Nanobody mutations against a SunI-like protein

The target is a sublancin immunity protein SunI-like PH domain-containing protein from an unclassified Bacillus.

Target sequence: MTVEIMDNEDFIILKWQLSHIEIPKNDILSIKQDDTYAGDPSATVRLGFPYASTDRLLIETRHDKYLVFTNESPKFLRILQTEVK

Starting nanobody, numbered sequentially along the chain: EVQLVESGGGLVEAGGSLRLSCVASGLTLSDYNMAWFRQVPGQEREFVSHIWWKDDITYYADSVKGRFTISRDNAKNAMYLQMNELKPDDTAVYYCAAIPNNVILRKNSDGYDFWGQGTQVTVSS

In silico complex, binder last:
């Protein structure tokens, strides 16, 4: 029961329960680790559960602020760093 | 007092290379995520590159990817930007900046705590 993260060259894809979210990588403005249990209350989209996760990633885009409860922060970092050929 | 001091700018012909340095005092670079920004007069500061406090994790703006390389030397408390294959569009004042290490990536300039005074890079055609 974790948030799934995938990517292609242009998008980050998040899947949680029935939600399927595609975020253009170019829309991402910042990524920040949130150190609070419940996470930033200003997030417009919240994915995952706090009780089953070690990390809270706040992803700010041009349009929305996503709070992701995850155990996979290193995977998010690697996907953002993936070089485009 | 925290100070970030850039150096290494100058005039270079298109296709040439420059290496910028940012030396910190009053802070330890390994405690911060560091970035390079650049600014042309009349425009907002533009994100260039980012290096994470802990690992070799780096991020580059599309316009410089493959040509610029960010690095750091924690023993010298210094960060560098190697700029190859320079183009006239790279002409700008280049700034180093520091942000707390819980901010993994920040592409806009308004969230950075500390800034250098800038070094001019001019690329002639």

Every structure and binding outcome here is a computational prediction, not a measurement.

1. Is the variant with I57->L and K107->G a predicted gain, loss or neutral change in binding? A loss, and the starting design remains the incumbent. There, I57 in CDR2 rests against target L77 and Q81, while K107 in CDR3 hydrogen-bonds to the backbone of target K25, I28 and L29. The variant cannot be placed reliably. Glycine removes a side chain and loosens the backbone, which may matter, but either mutation could be responsible.

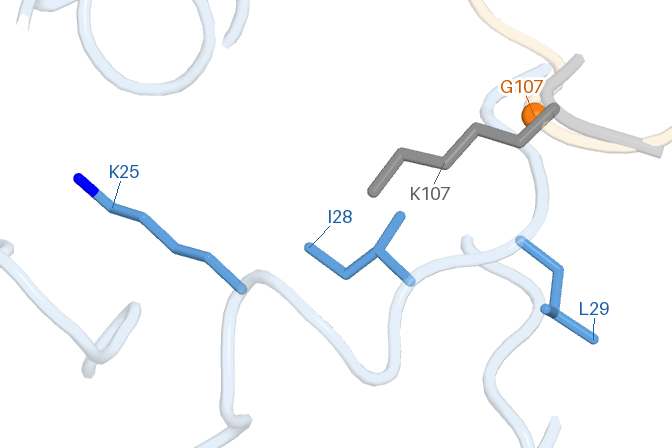
K107->G near target K25, I28 and L29, overlaid on the earlier pose, with the old side chain gray, the new one orange and target residues blue. Only one of the repeated predictions is pictured each time, with dashes for its possible hydrogen bonds; the text follows the consensus of the predictions, so the two can differ.

2. Does I57->F help or hurt predicted binding? It helps, and F57 joins the incumbent. Isoleucine lies against target L77 and Q81, whereas phenylalanine only grazes Q81 in this model. An aromatic ring is a reasonable partner for a partly nonpolar surface, but these contacts do not explain the gain.

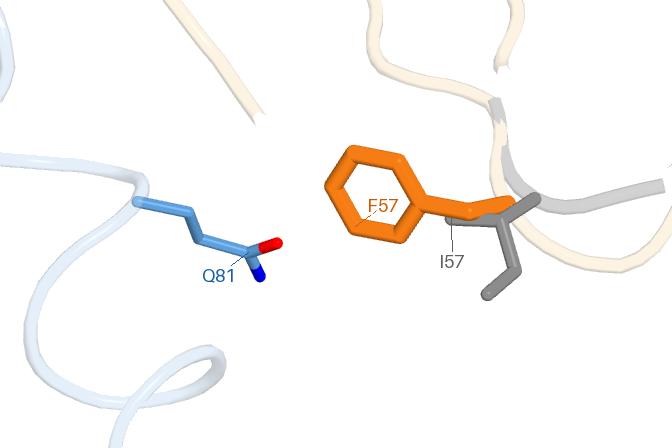
I57->F beside target Q81, with the old binder overlaid on the new pose.

3. Would a variant with F57->W, Y59->L and K107->Y be preferred over the incumbent? No, the incumbent is predicted to bind far better. Its F57 and Y59, both in CDR2, lightly touch target Q81 and T82 respectively, and its K107 has no steady contact. The variant has no dependable pose. The new rings may be hard to accommodate, although the light contacts being replaced do not account for so large a loss.

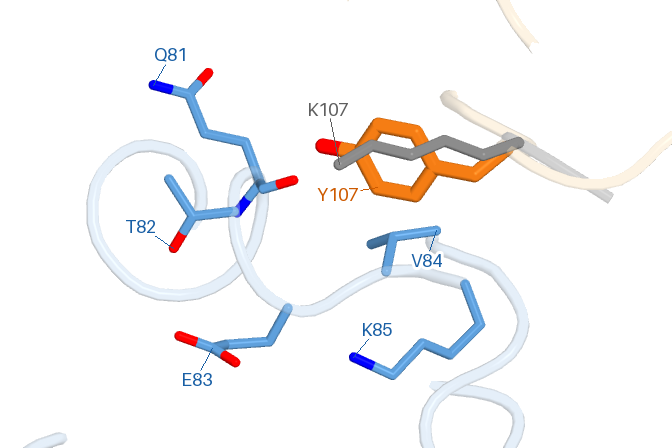
K107->Y overlaid on the earlier pose, with target Q81, T82, E83, V84 and K85.

4. Do D56->G and L105->F make the nanobody bind better? Yes, predicted binding goes up, and both are kept. In CDR2, D56 has no steady contact, while G56 brushes target Q81. In CDR3, F105 retains the leucine's backbone hydrogen bond with target I31 and adds nonpolar contact with I28, I31 and L80. Binder W52 and N102 also gain contacts with target Q33. Either better burial at 105 or a more flexible CDR2 could contribute.

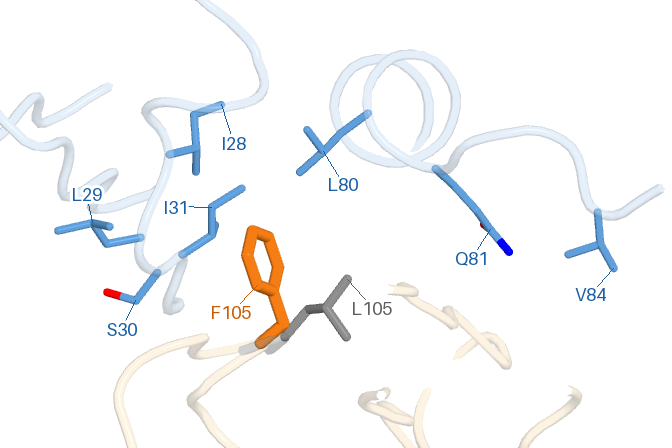
L105->F among target I28, I31 and L80.

5. How should the combination of W52->Y, P100->S and F105->L be classed: gain, loss or neutral? It is a predicted gain and becomes the incumbent. In CDR2, Y52 keeps the tryptophan's contact with target L77 but gives up Q33. CDR3 position 100 has no steady contact either way. The restored L105 stays bonded to target I31 and nestled against it, without reaching I28 or L80. Binder K107 picks up target I28, while binder R106 loses its salt bridge to target E60. No single mutation can be credited, but neither the ring at 105 nor that salt bridge appears essential.

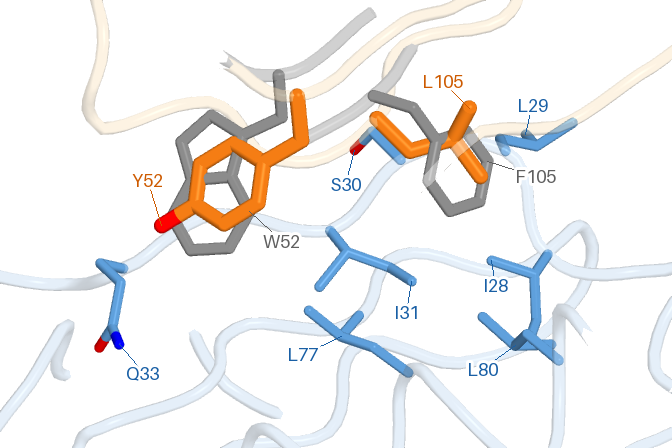
F105->L and W52->Y with target I28, I31, Q33, L77 and L80.

6. Taken together, do F57->W, Y59->I and K107->M hurt or help? They hurt predicted binding badly, and none is kept. The incumbent's F57 now sits against target L77, L80 and Q81, and its Y59 skims K25, N26 and L80. Its K107 lies along target I28 and L29, hydrogen-bonding to their backbone. The variant yields no reliable pose. Tryptophan may be too large for the site at 57, though the lost hydroxyl at 59 and charge at 107 are also candidates.

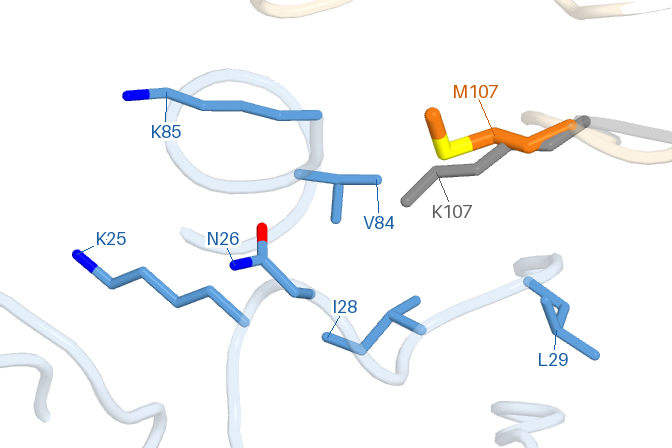
K107->M near target K25, N26, I28 and L29.

7. Would Y52->I, G56->A and R106->Y together engage the target better than the incumbent? No, predicted binding is far weaker. In the incumbent, Y52 meets target L77, G56 grazes Q81, and R106 in CDR3 leans on S30. The variant's placement is too uncertain to show new contacts. It loses a ring, restricts a flexible backbone position and removes a charge all at once, so the cause is unresolved.

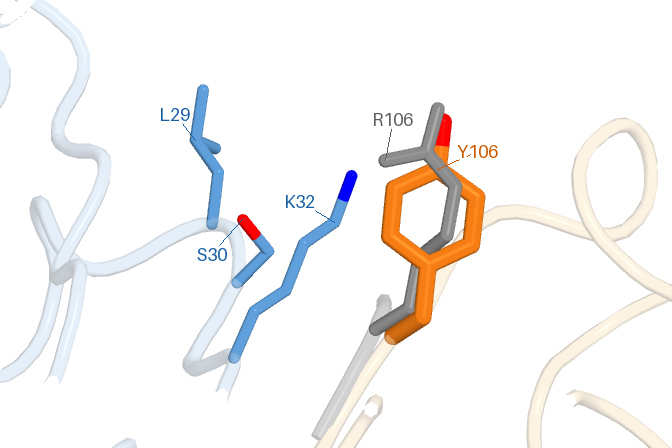
R106->Y beside target L29, S30 and K32.

8. Does binding improve with F57->W and L105->I? No, it is predicted to fall sharply, and the incumbent stands. F57 covers target L77, L80 and Q81, and L105 pairs with target I31 on a strand. No trustworthy pose emerges for the variant. Every variant with W57 so far has fared badly, but always alongside other mutations. Here isoleucine, which branches closer to the backbone than leucine, may also fit poorly.

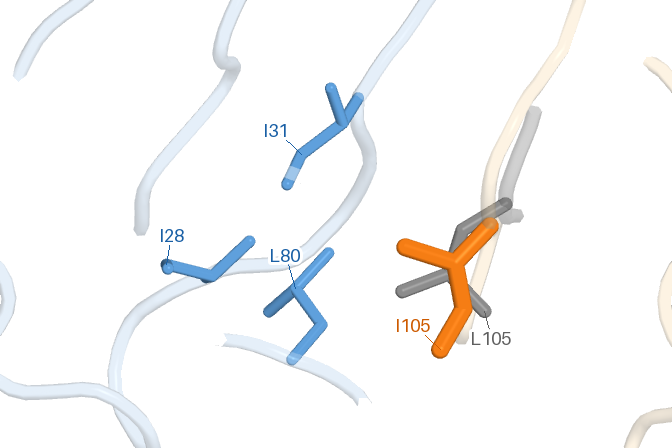
L105->I with target I28, I31 and L80.

9. Is V103->I a gain, a loss or neutral for predicted binding? A large loss, so valine stays. In CDR3, V103 makes glancing contact with target I31 and K32, while I103 settles against K32. An extra carbon next to the nonpolar part of a lysine side chain looks harmless, and the contacts do not explain the result.

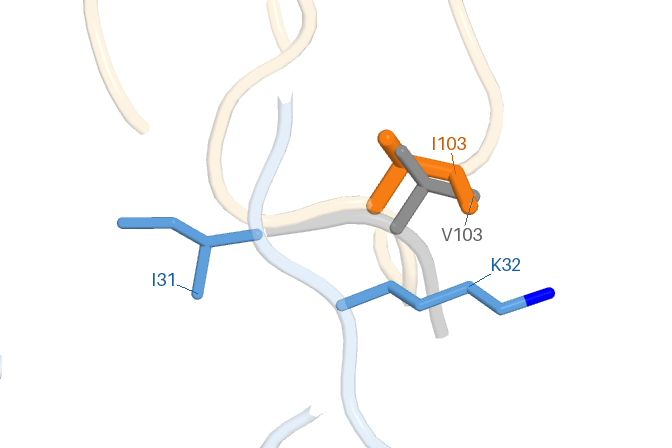
V103->I beside target I31 and K32.

10. Does pairing F57->I with N101->E help or hurt? It hurts predicted binding, and the pair is dropped. I57 keeps target L77 and Q81 but misses L80, and binder T58 loses its hydrogen bond to Q81. CDR3 position 101 has no steady contact before or after. New contacts from binder Y59 to target Q81 and V84, and from binder I104 to target K32, apparently do not compensate. The result agrees with the preference for phenylalanine in trial 2, although E101 could contribute.

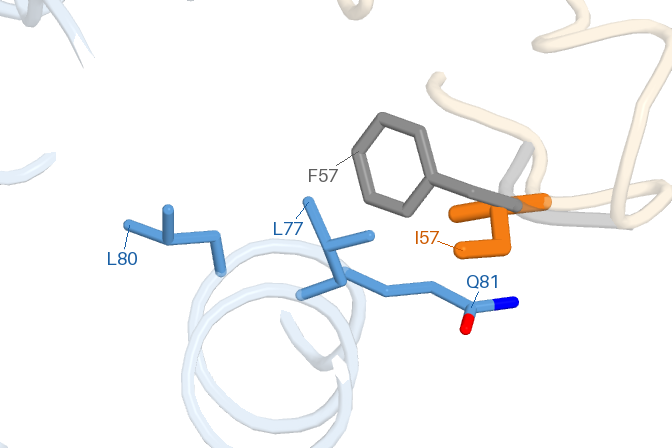
F57->I with target L77, L80 and Q81.

11. Would the variant with N33->S, N101->E and V103->I be preferred over the incumbent? Yes, it is predicted to bind better, and all three mutations carry forward. Neither position 33, in CDR1, nor position 101 makes steady target contact before or after. I103 again lies against target K32, and binder framework residue K65 gains contact with target T82. Since V103->I alone is a large loss, its effect seems to depend on context. The other mutations may reshape the loops, but the contacts do not show how.

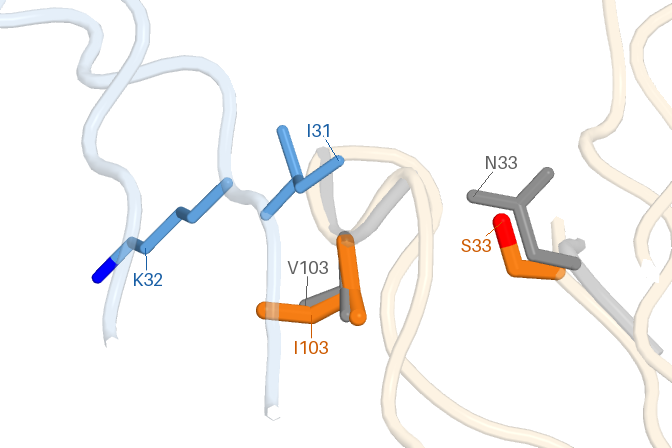
V103->I and N33->S, with target I31 and K32.

12. Do F57->Y and N102->G strengthen binding? No, predicted binding is much worse, and neither is kept. Y57 meets target R78 and Q81, leaving L77 and L80, perhaps because its hydroxyl prefers polar surroundings. In CDR3, G102 keeps the backbone pairing with target Q33, but loses the asparagine's additional hydrogen bond to that backbone and its contact with K32. Binder Y59 also leaves target L80, and binder K65 leaves T82. Both loops give something up, so either mutation could be at fault.

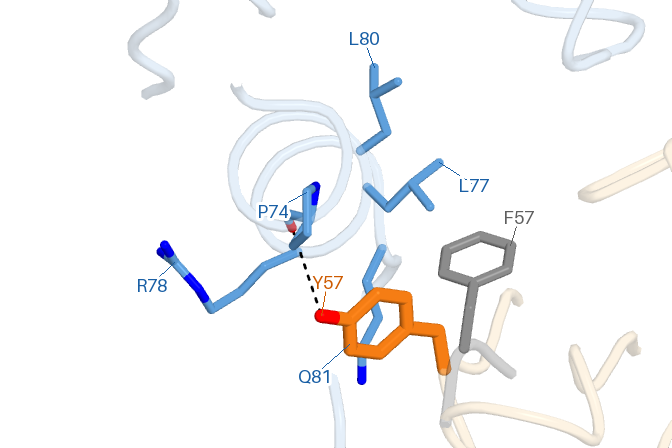
F57->Y among target P74, L77, R78, L80 and Q81.

13. Do Y59->A, I103->V and R106->W amount to a gain, a loss or no change? A large predicted loss, leaving the incumbent in place. Its Y59 rests on target L80 and T82, its I103 on K32 and its R106 on S30. The variant cannot be positioned with confidence. Alanine removes most of the contact surface at 59, and tryptophan puts a rigid ring where a flexible, charged side chain lay. Both are plausible costs, but neither is isolated.

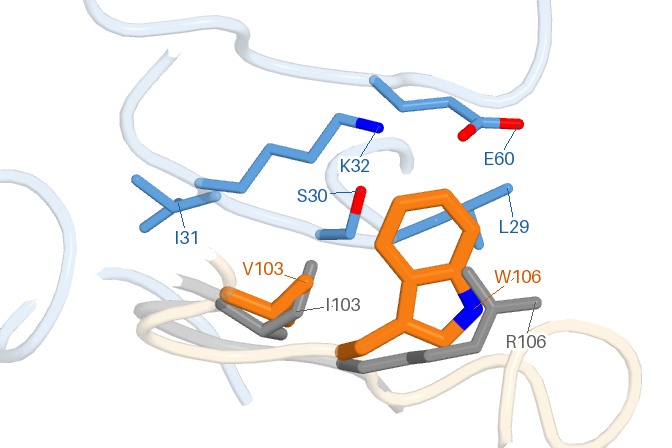
R106->W and I103->V with target L29, S30, I31, K32 and E60.

14. Is binding helped or hurt by D55->T, F57->L and Y59->N? It is predicted to be hurt severely, so the incumbent stays. CDR2 position 55 makes no steady contact as either residue. L57 retains only target Q81, and N59 merely brushes T82, so both positions let go of L80 and position 57 also loses L77. Uncovering these leucines on the target helix is a likely reason for the loss.

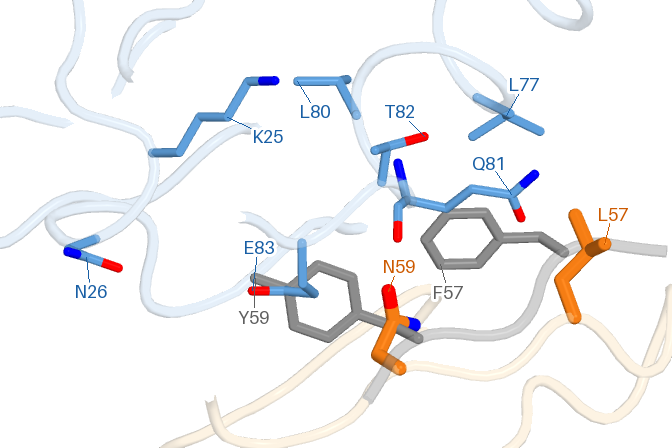
F57->L and Y59->N with target L77, L80, Q81 and T82.

15. Would F57->D, Y59->G and I103->E give a variant preferable to the incumbent? No, the incumbent is expected to bind far better. The pose shifts, with D57 only grazing target Q81 and G59 making no steady contact. E103 stays against target K32 and hydrogen-bonds to S30. Binder R106 gains a hydrogen bond to S30 and a salt bridge to target E60. Binder K65 moves from target T82 to E83, and binder K107 loses its close fit against I28. The added polar contacts seem unable to replace the aromatic cover over the helix.

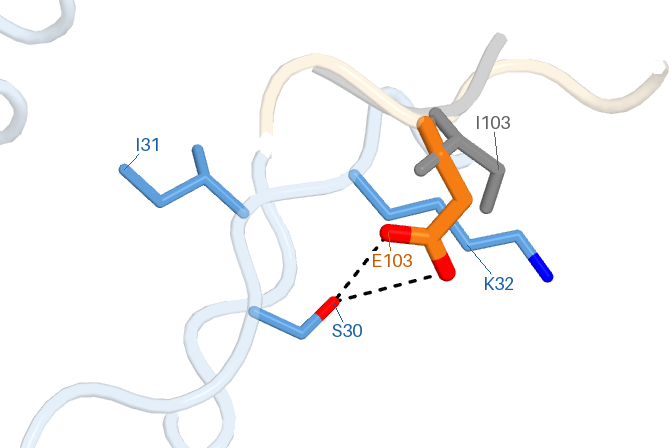
I103->E with target S30, I31 and K32.

16. Do D55->Y and T58->H make the nanobody bind better? Yes, predicted binding rises, and this variant becomes the incumbent. Where D55 has no steady contact, Y55 lies against target S73, P74 and L77 on the helix. Where T58 hydrogen-bonds to target Q81, H58 bonds to Q81 through its backbone, pairs with the T82 backbone and touches V84. Binder Y59 trades target L80 for Q81, binder Y60 gains T82, and binder R106 draws back from S30. CDR2 now spans more of the helix and the following loop, and both mutations plausibly contribute.

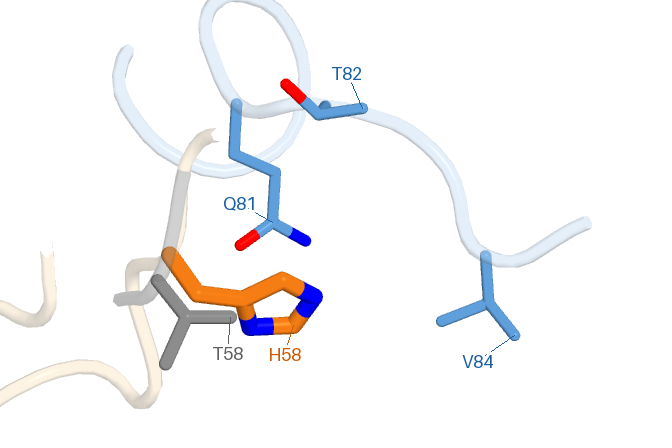
T58->H beside target Q81, T82 and V84.

17. Is L105->I a predicted gain, loss or neutral change? A large loss, so leucine stays. I105 keeps both the backbone bond and the side-chain contact with target I31, and adds S30. Binder H58 and I104 gain contact with target Q81 and Q33 respectively, but H58 loses its backbone pairing with T82. Branching next to the backbone, which both leucine and phenylalanine avoid, may disturb the fit across the interface. This mutation could therefore also account for the loss in trial 8.

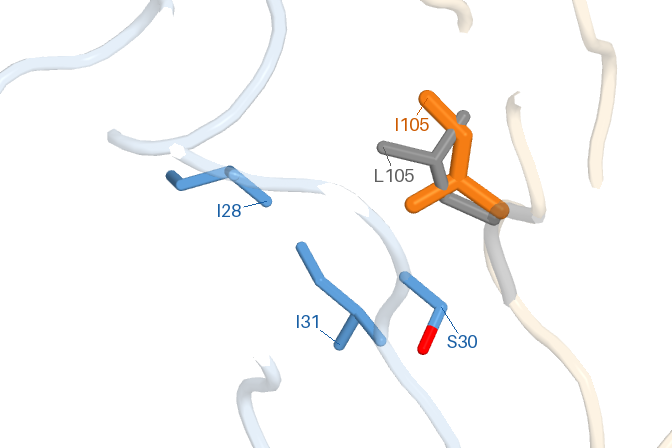
L105->I with target I28, S30 and I31.

18. Do F57->I, I104->H and R106->T help or hurt? They greatly hurt predicted binding and are discarded. The incumbent's I104, in CDR3, pairs with the backbone of target I31 and touches I31, K32 and L77, linking strand and helix. The more polar H104 keeps only K32. In a shifted pose, I57 keeps target L77 but exchanges L80 and Q81 for P74 and R78, while T106, like the arginine, makes only light contacts. Binder I103 moves onto target Q33 and L77, and binder H58 and Y60 lose their bonds to T82. CDR3 appears to slip along the strand, though no one mutation can be blamed.

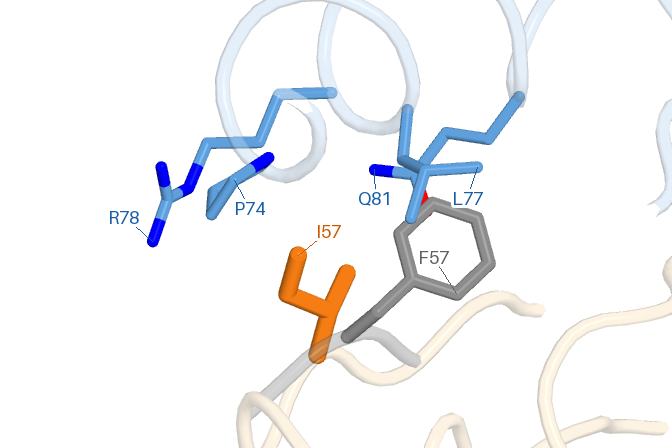
F57->I with target P74, L77, R78 and Q81, the old binder overlaid on the new pose.

19. Would a variant with F57->V, H58->L and L105->G be preferred for engaging the target? No, the incumbent is predicted to bind far better. Its F57 covers target L77, L80 and Q81, its H58 holds the loop at Q81, T82 and V84, and its L105 pairs with I31. The variant has no reliable pose. Shrinking side chains in both CDRs probably removes too much nonpolar contact, and the effect of L58 cannot be separated from that.

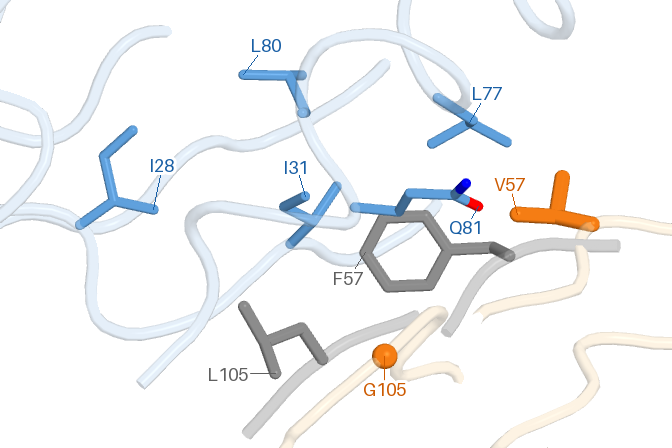
F57->V and L105->G with target I28, I31, L77, L80 and Q81.

The best design comes from trial 16 and is predicted to bind far better than the start, with a confidently modelled interface. It carries N33->S, W52->Y, D55->Y, D56->G, I57->F, T58->H, P100->S, N101->E and V103->I.

Final sequence: EVQLVESGGGLVEAGGSLRLSCVASGLTLSDYSMAWFRQVPGQEREFVSHIYWKYGFHYYADSVKGRFTISRDNAKNAMYLQMNELKPDDTAVYYCAAISENIILRKNSDGYDFWGQGTQVTVSS

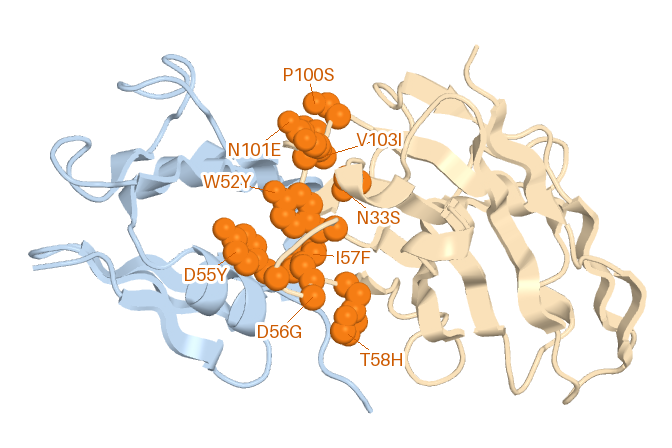
The final complex, with the target pale blue, the binder pale orange and side chains that differ from the start as orange spheres.

The predictions favor a binder that grips two neighboring surfaces. The first is the target helix around L77 and L80, with the loop that follows it. Here they favor aromatic side chains in CDR2: Y52 against L77, Y55 across S73, P74 and L77, and F57 against L77, L80 and Q81. Binder H58, Y59 and Y60 extend the contact along target Q81, T82 and V84, partly through backbone hydrogen bonds. Phenylalanine is the best-supported choice at 57. Every variant that replaces it or the tyrosine at 59 fares worse, although each carries other mutations too.

The second surface runs from target I28 along the strand to Q33, where CDR3 makes backbone hydrogen bonds through N102, I104, L105 and K107. The predictions favor asparagine at 102 for its extra hydrogen bond, nonpolar isoleucine at 104 to bridge strand and helix, leucine at 105, and the long lysine side chain at 107. Phenylalanine also appears tolerated at 105, and isoleucine at 103 succeeds only in combination with other changes. The predictions argue against isoleucine at 105 and, less directly, against stripping contact residues down to glycine or trading the aromatic cover over the helix for extra polar bonds.